The surface this antibody Fv covers is a mostly helical patch of an adenylate cyclase from Pseudomonadaceae, where charged and polar side chains lie beside a short, largely nonpolar loop.

Target sequence: MQNAVEIQLQLPKPVAEALLTSLREELRQGLQLHWYDDRYRTVPAGLRSGRILTDYPALAGHKRTIGALQAALTAAQ

Starting binder: VH: QVQLVQSGAEVKKPGASVKVSCKAFGYSFFAHYIHWVRQAPGQGLEWVGWISPADGETNYAQKFQGRVTMTRDTSISTAYMELSRLRSDDTAVYYCARFDLRRLYFGIWGQGTMVTVSS VL: DIQMTQSPSSVSASVGDRVTIACRASESVRFDVNWYQQRPGKAPQLLIYAADKLHSGVPSRFSGSGSGTDFTLTINSLQPEDFATYYCQQIEDSPLTFGGGTKLEIK

In silico complex, binder last:
């Protein structure tokens, strides 16, 4: 088992939806910020976002949290 | 240490569906994409697609679009590939593989799952 | 889709020989080509990535070269354990296509 932190939250549905929107936009902007850096621009475009995330744990955390929020909101409906 | 372990062989009739599992050990499942590659008996390797375990984002080869669905269950570090409306030419060994996003290659492969589609 | 054409489809050679396997992409893939070895009944194993970089633990008798559309895998001083099928793969664009394979048989 990796060193993992488990968190459990209950959010009002509108709050969860707003957070999801905000995290998606922050992920997009974070990827855009690095997209053309020398380190990443030669990585094929279809693989580049994943490559960028290997260097930025906070952005990887955004992606994971987006996934969890999507699943929770889907299950609530 | 780091390994991918796949579900066992399957025999199916044409028109059925199959769901192959790929369980990850020894690394952070969320950090790496899982790709699926198949190989018909005596034939070469064919890329099927990938899934991001973090958010479930997928990318499929056009040939499989509409028939393949890739999913994951992060609670058990397992990726799945489901192929529907099976035909005899879907008979193949199906591999999952972890793609190394820093060096851009398939470094870790599952052992393969034979799927046989016959009348 | 980018097609990867390998040649020859099979080659027969003796221990100690130098063997060269070619792979041609239907359009430029820059240096985004990997080479894999597959033994019968086993999953593929990486040999070369980024056209010419040797993967950790791979014997130095293996080398890769090429860029753009034309790529080669070379095995210097062929050993009995090199008896396998070899595949190139491009990762420049989805789908991540493989070559048709080259079966290496020892005389």
């Amino acid at each position: 088992m990796q060193n993992a932190v488990e968190i459990q939250l209950q959010l009002p549905k509108p709050v969860a939806e707003a957070l999801l929107t905000s995290l998606r936009e922050e992920l997009r902007q974070g990827l855009q910020l690095h997209w053309y850096d020398d380190r990443y621009r030669t990585v094929p475009a279809g693989l580049r976002s994943g490559r960028i995330l290997t260097d930025y744990p906070a952005l990887a955390g955004h992606k994971r949290t987006i996934g969890a929020l999507q699943a929770a909101l889907t299950a609530a409906q | 240490q780091v390994q991918l372990v796949q579900s066992g062989a399957e025999v199916k009739k044409p028109g059925a569906s199959v769901k192959v599992s790929c369980k990850a050990f020894g690394y952070s499942f969320f950090a790496h994409y899982i790709h699926w590659v198949r190989q018909a008996p005596g034939q070469g390797l064919e890329w099927v697609g990938w899934i991001s375990p973090a958010d479930g984002e997928t990318n499929y080869a056009q040939k499989f679009q509409g028939r393949v669905t890739m999913t994951r269950d992060t609670s058990i570090s397992t990726a799945y590939m489901e192929l529907s409306r099976l035909r005899s030419d879907d008979t193949a060994v199906y591999y999952c593989a972890r793609f190394d996003l820093r060096r851009l290659y398939f470094g870790i492969w599952g052992q393969g799952t034979m799927v046989t589609v016959s009348s | 889709d980018i097609q990867m054409t390998q040649s020859p489809s099979s080659v027969s050679a003796s221990v100690g020989d130098r063997v060269t396997i070619a792979c041609r992409a239907s359009e430029s893939v820059r240096f985004d080509v990997n080479w894999y070895q597959q033994r019968p009944g086993k999953a593929p194993q990486l040999l070369i990535y980024a056209a010419d970089k040797l993967h950790s633990g791979v014997p130095s008798r293996f080398s890769g070269s090429g860029s753009g559309t034309d790529f080669t895998l070379t095995i210097n001083s062929l050993q009995p354990e090199d008896f396998a099928t070899y595949y190139c793969q491009q990762i420049e664009d989805s789908p991540l296509t493989f070559g048709g394979g080259t079966k290496l048989e020892i005389k």

Nothing was tested at the bench: all structures and effects on binding are computed. Residues are numbered sequentially along each chain, without an antibody numbering scheme.

At the start, the light chain meets the target from T42 to L47. The third heavy-chain binding loop, CDR-H3, reaches from target V43 to D55, while CDR-H2 and CDR-H1 face target K63 and R64. Each variant is built on, and compared with, the best design so far, called the incumbent.

How does the light-chain D32H variant fare against the starting design? It is predicted to fare far better and becomes the incumbent. The CDR-L1 aspartate rests against target P44. Histidine keeps that contact and adds a hydrogen bond to the backbone of target T42. Either the new bond or the removal of a charge beside a nonpolar proline could explain the gain.

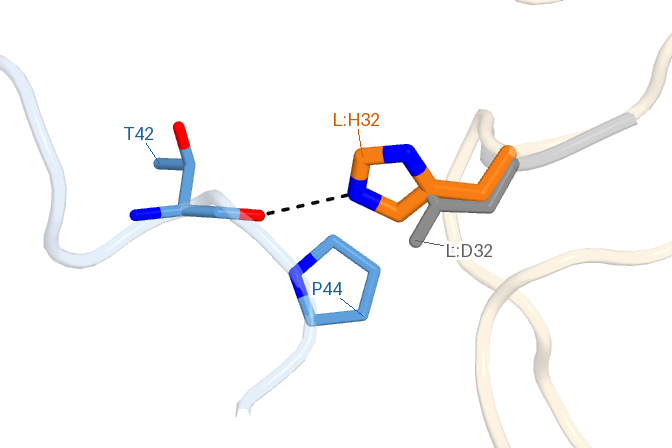
Light-chain D32H is shown beside target T42 and P44, with the old side chain gray, the new one orange and target residues blue. Here and below, any dashes link polar atoms that lie close in one sampled model; a bond that most other predictions lack is treated as absent in the text.

Do heavy-chain Y33Q and S52Q weaken or strengthen the grip? Neither: the predicted grip is essentially unchanged, and the incumbent stays. Both positions only graze the target before and after. Elsewhere, CDR-H3 gains packing on target R51 while heavy-chain F30 and A54 lose theirs on target R64 and K63, so the shifts may cancel.

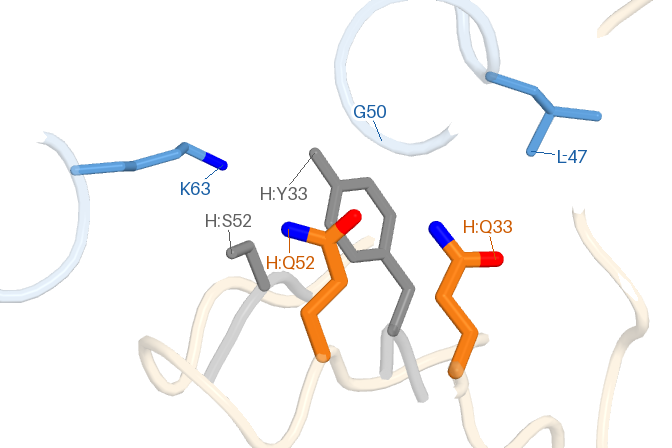
Heavy-chain Y33Q and S52Q are shown with target L47, G50 and K63.

Does light-chain E92F compromise recognition of the target? Yes, predicted recognition is worse. Glutamate and phenylalanine alike only brush target P44, and light-chain R30 loses its hydrogen bond to the target T42 backbone. The substitution seems to give up a charge without finding the ring a surface to lie on.

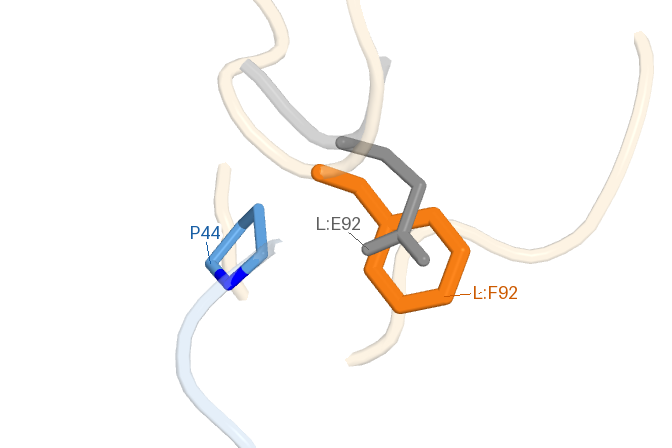
Light-chain E92F is shown near target P44.

Is binding preserved, improved or reduced following light-chain I91V? Predicted binding is greatly reduced. Isoleucine in CDR-L3 presses against target L47, whereas valine, one carbon smaller, hardly reaches it. Among other shifts, heavy-chain L104 comes away from target V43. This hydrophobic patch apparently needs the longer side chain.

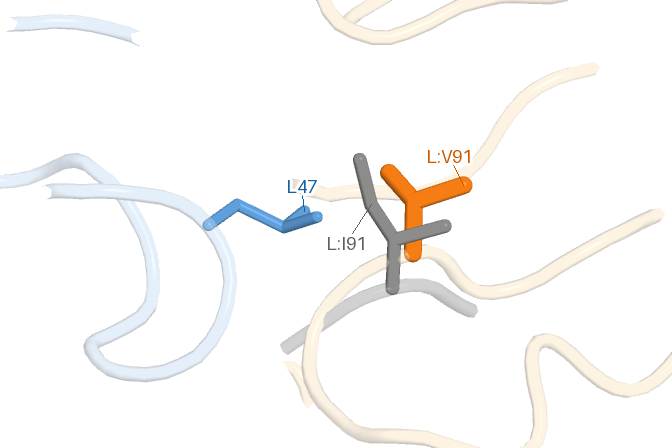
Light-chain I91V is shown with target L47.

How does a variant with heavy-chain W50F and light-chain I91P compare with the incumbent? It is predicted to fare far worse. The tryptophan skims target G46 and the isoleucine sits against L47, but the variant cannot be placed reliably, so its contacts are unknown. Proline may shorten the reach and distort CDR-L3, though either substitution could be responsible.

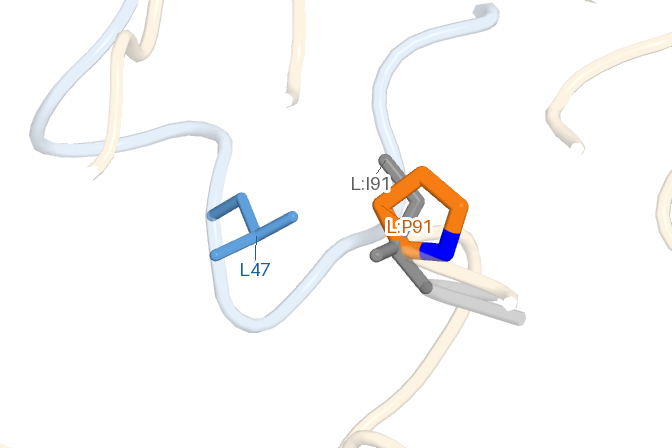
Light-chain I91P is laid onto the incumbent's pose beside target L47.

Does heavy-chain A54K tighten or loosen the binder's hold? It loosens the predicted hold sharply. The small alanine fits against target K63, and with lysine no dependable binding arrangement emerges. A long, positive side chain probably brings both crowding and repulsion near target K63 and R64.

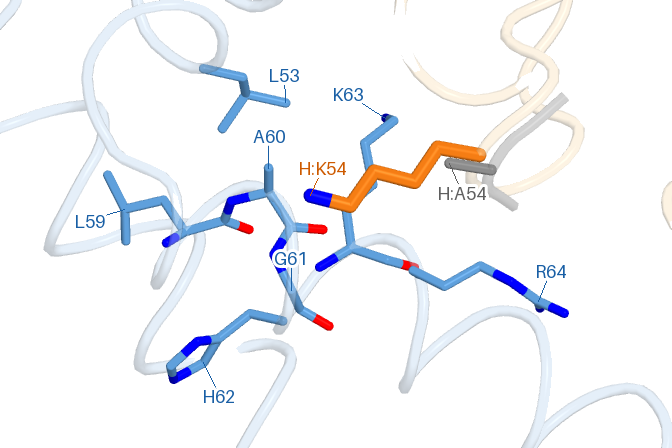
Heavy-chain A54K is overlaid on the incumbent's pose near target L53 and the stretch from L59 to R64.

Do heavy-chain L104I and light-chain H32E compromise recognition? Yes, severely, by prediction. In the incumbent, the leucine contacts target V43 and the histidine engages T42 and P44; the variant's placement is uncertain. Glutamate restores a negative charge where aspartate did poorly, but the differently branched isoleucine may also contribute.

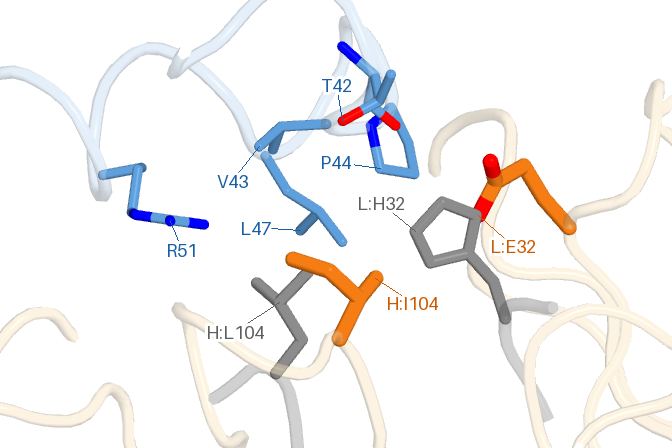
Heavy-chain L104I and light-chain H32E are shown with target T42, V43, P44, L47 and R51.

What becomes of binding after heavy-chain R102Y? It is predicted to fall steeply. Arginine hydrogen-bonds to target T54 and forms a salt bridge with target D55, despite the positive R51 nearby. Tyrosine lies against these residues and hydrogen-bonds to R51 and D55, but cannot pair charges, and some packing is lost elsewhere. The salt bridge appears to be worth more than the ring's added contact.

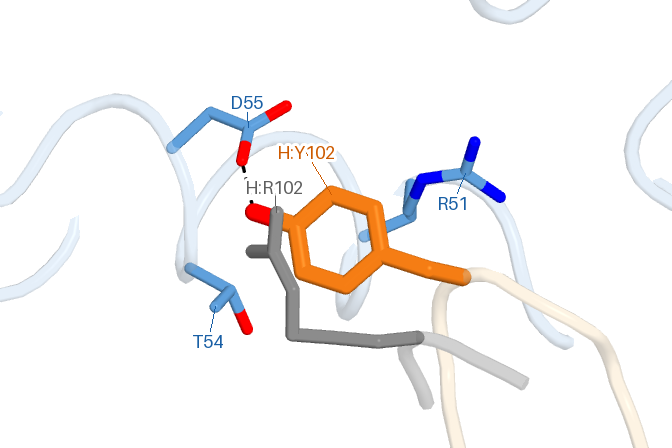
Heavy-chain R102Y is shown with target R51, T54 and D55.

How does heavy-chain R102M fare against the incumbent? Far worse, in the prediction, and no trustworthy complex results. Methionine is long and flexible like arginine but lacks its charged tip, which again suggests that pairing with target D55 matters.

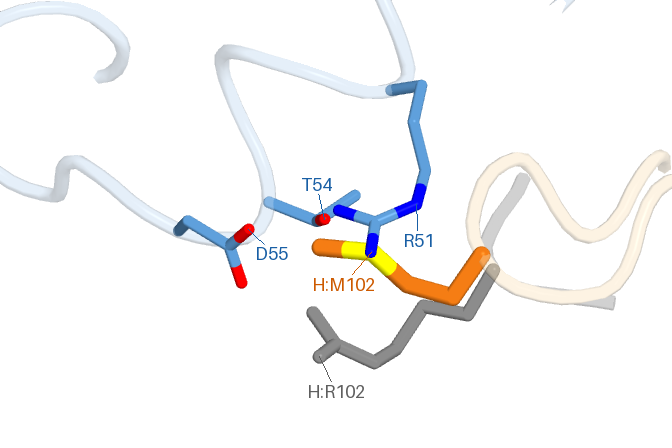
Heavy-chain R102M is laid onto the incumbent's pose beside target R51, T54 and D55.

Do heavy-chain F30A and D55S weaken or strengthen the grip? They weaken the modelled grip greatly. They remove the ring that leans on target R64 and a carboxylate that pairs with target K63, and the variant has no reliable placement. Both losses are plausible causes, and their shares cannot be separated.

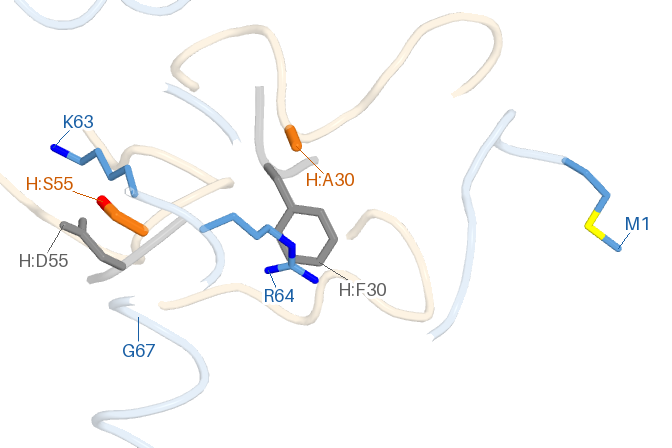
Heavy-chain F30A and D55S are shown with target M1, K63, R64 and G67.

Does heavy-chain L101H compromise recognition? No, predicted recognition improves greatly, and this variant becomes the incumbent. Histidine lies against target G50, as leucine does. Its neighbor, heavy-chain R102, trades a hydrogen bond to target T54 for a backbone hydrogen bond with R51. A flat, polar ring may suit the helix surface that glycine leaves exposed, though these modest changes do not fully explain so large a gain.

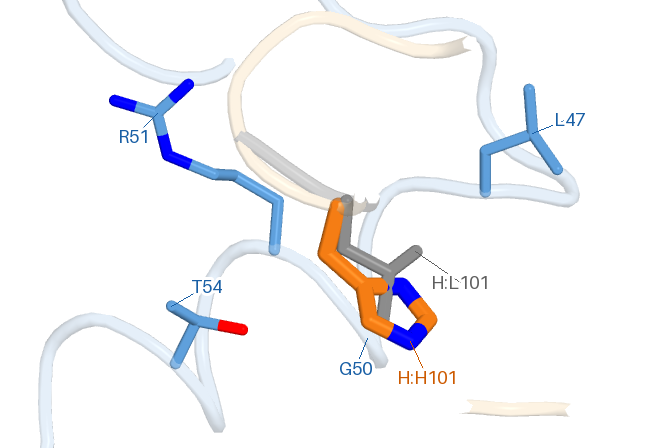
Heavy-chain L101H is shown with target L47, G50, R51 and T54.

Is binding preserved, improved or reduced following light-chain E92G? Computed binding is reduced. The position still hardly meets target P44, while heavy-chain W50 gains a hydrogen bond to the target G46 backbone and heavy-chain R102 loses packing on T54. Since glycine and phenylalanine both do worse, the missing negative charge is a plausible common cause.

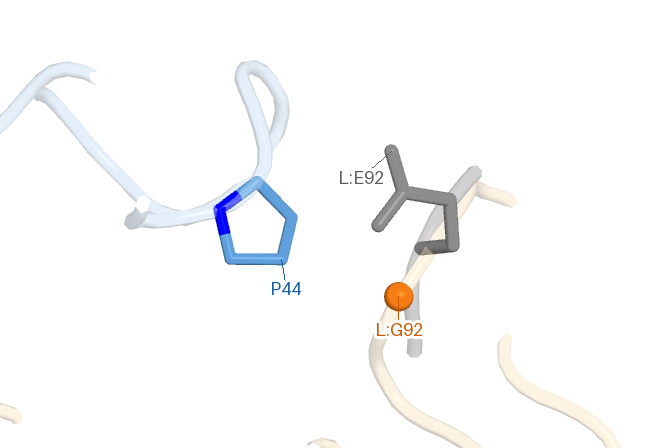
Light-chain E92G is shown near target P44.

How does the variant with heavy-chain E57Q and R102S fare? It is predicted to fare far worse. The original residues form salt bridges with target K63 and D55, respectively, and their neutral replacements leave the complex uncertain. Given the other substitutions of this arginine, its loss may be enough, so the cost of E57Q remains unknown.

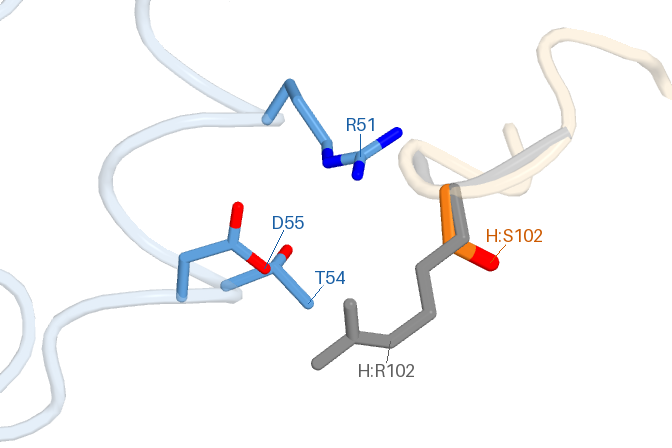
Heavy-chain R102S is overlaid on the incumbent's pose with target R51, T54 and D55.

Do heavy-chain S28N and S52D tighten or loosen the hold? They tighten the predicted hold, and both pass into the new incumbent. Serine 52 only grazes target K63, whereas aspartate settles against it and forms a salt bridge. Position 28 goes from no steady contact to brushing target M1. Heavy-chain A54 also gains a backbone hydrogen bond with target R64, although the like-charged heavy-chain R72 now lies near that arginine. The salt bridge is an appealing explanation, but neither substitution is tested alone.

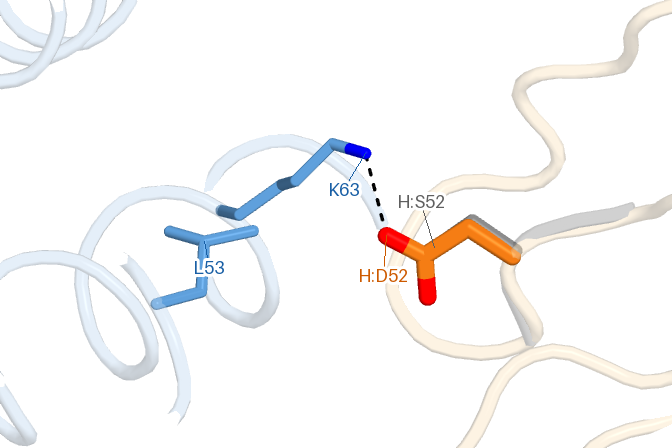
Heavy-chain S52D is shown with target L53 and K63.

Does light-chain E92D compromise recognition? No, predicted recognition is about the same, and the incumbent stays. Aspartate skims target P44 just as glutamate does. This fits a preference for negative charge here, though no direct target contact accounts for it.

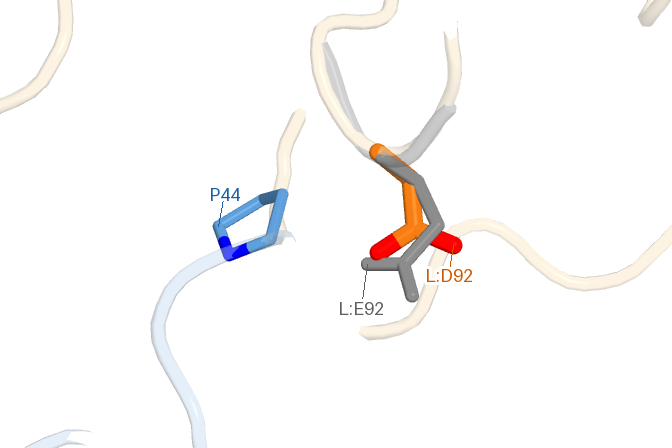
Light-chain E92D is shown near target P44.

Is binding preserved, improved or reduced following light-chain H32N? It is expected to be preserved, and the incumbent keeps histidine. Asparagine still rests on target P44 but loses the hydrogen bond to the T42 backbone, which light-chain R30 now supplies. Avoiding an acid at this position may therefore matter more than having histidine itself.

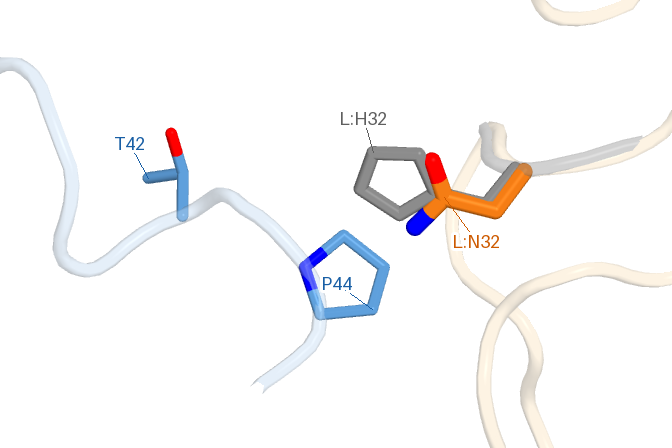
Light-chain H32N is shown with target T42 and P44.

How does heavy-chain R103L fare against the incumbent? About equally, by prediction, so it is not carried forward. Neither side chain makes steady contact with the target, which probably explains why this arginine is replaceable when its neighbor is so sensitive.

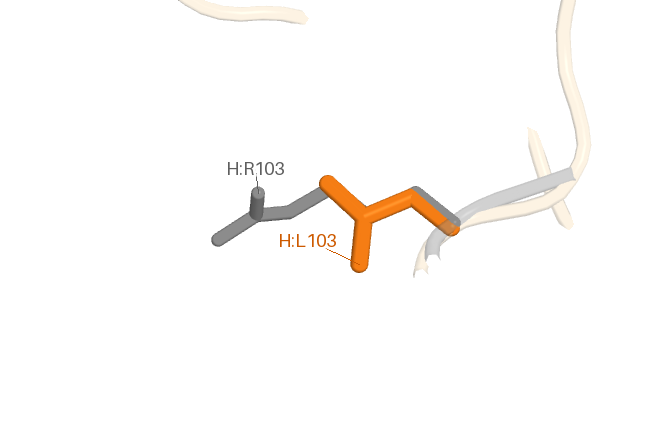
Heavy-chain R103L is shown with no target residue close enough to draw.

The best design overall carries light-chain D32H with heavy-chain S28N, S52D and L101H. It is predicted to bind far better than the start, and its interface is modelled with confidence.

Final binder: VH: QVQLVQSGAEVKKPGASVKVSCKAFGYNFFAHYIHWVRQAPGQGLEWVGWIDPADGETNYAQKFQGRVTMTRDTSISTAYMELSRLRSDDTAVYYCARFDHRRLYFGIWGQGTMVTVSS VL: DIQMTQSPSSVSASVGDRVTIACRASESVRFHVNWYQQRPGKAPQLLIYAADKLHSGVPSRFSGSGSGTDFTLTINSLQPEDFATYYCQQIEDSPLTFGGGTKLEIK

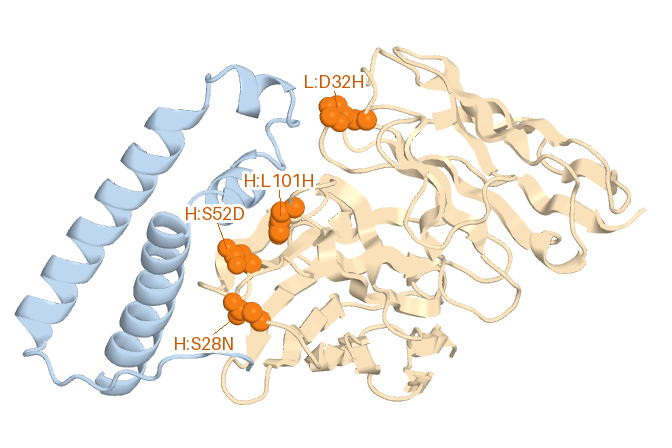
The whole final complex is shown with the target pale blue, the binder pale orange and the side chains that differ from the start as orange spheres.

Along the target's helices, the predictions favor complementary charges. Target K63 is best met by acidic heavy-chain residues at 52, 55 and 57, with a small alanine at 54 and F30 lying against target R64, although only position 54 is tested alone. Target D55 calls for arginine at heavy-chain 102, and histidine is preferred to leucine at heavy-chain 101, over target G50.

At the target's nonpolar loop, the predictions favor isoleucine at light-chain 91 against L47, and histidine or asparagine at light-chain 32 against P44. Heavy-chain F99 and L104 complete that packing, light-chain 92 does best when acidic, and heavy-chain 103 tolerates leucine. The changes to avoid are an acid at light-chain 32, a shorter side chain at light-chain 91, a bulky positive residue at heavy-chain 54, and loss of the positive charge at heavy-chain 102.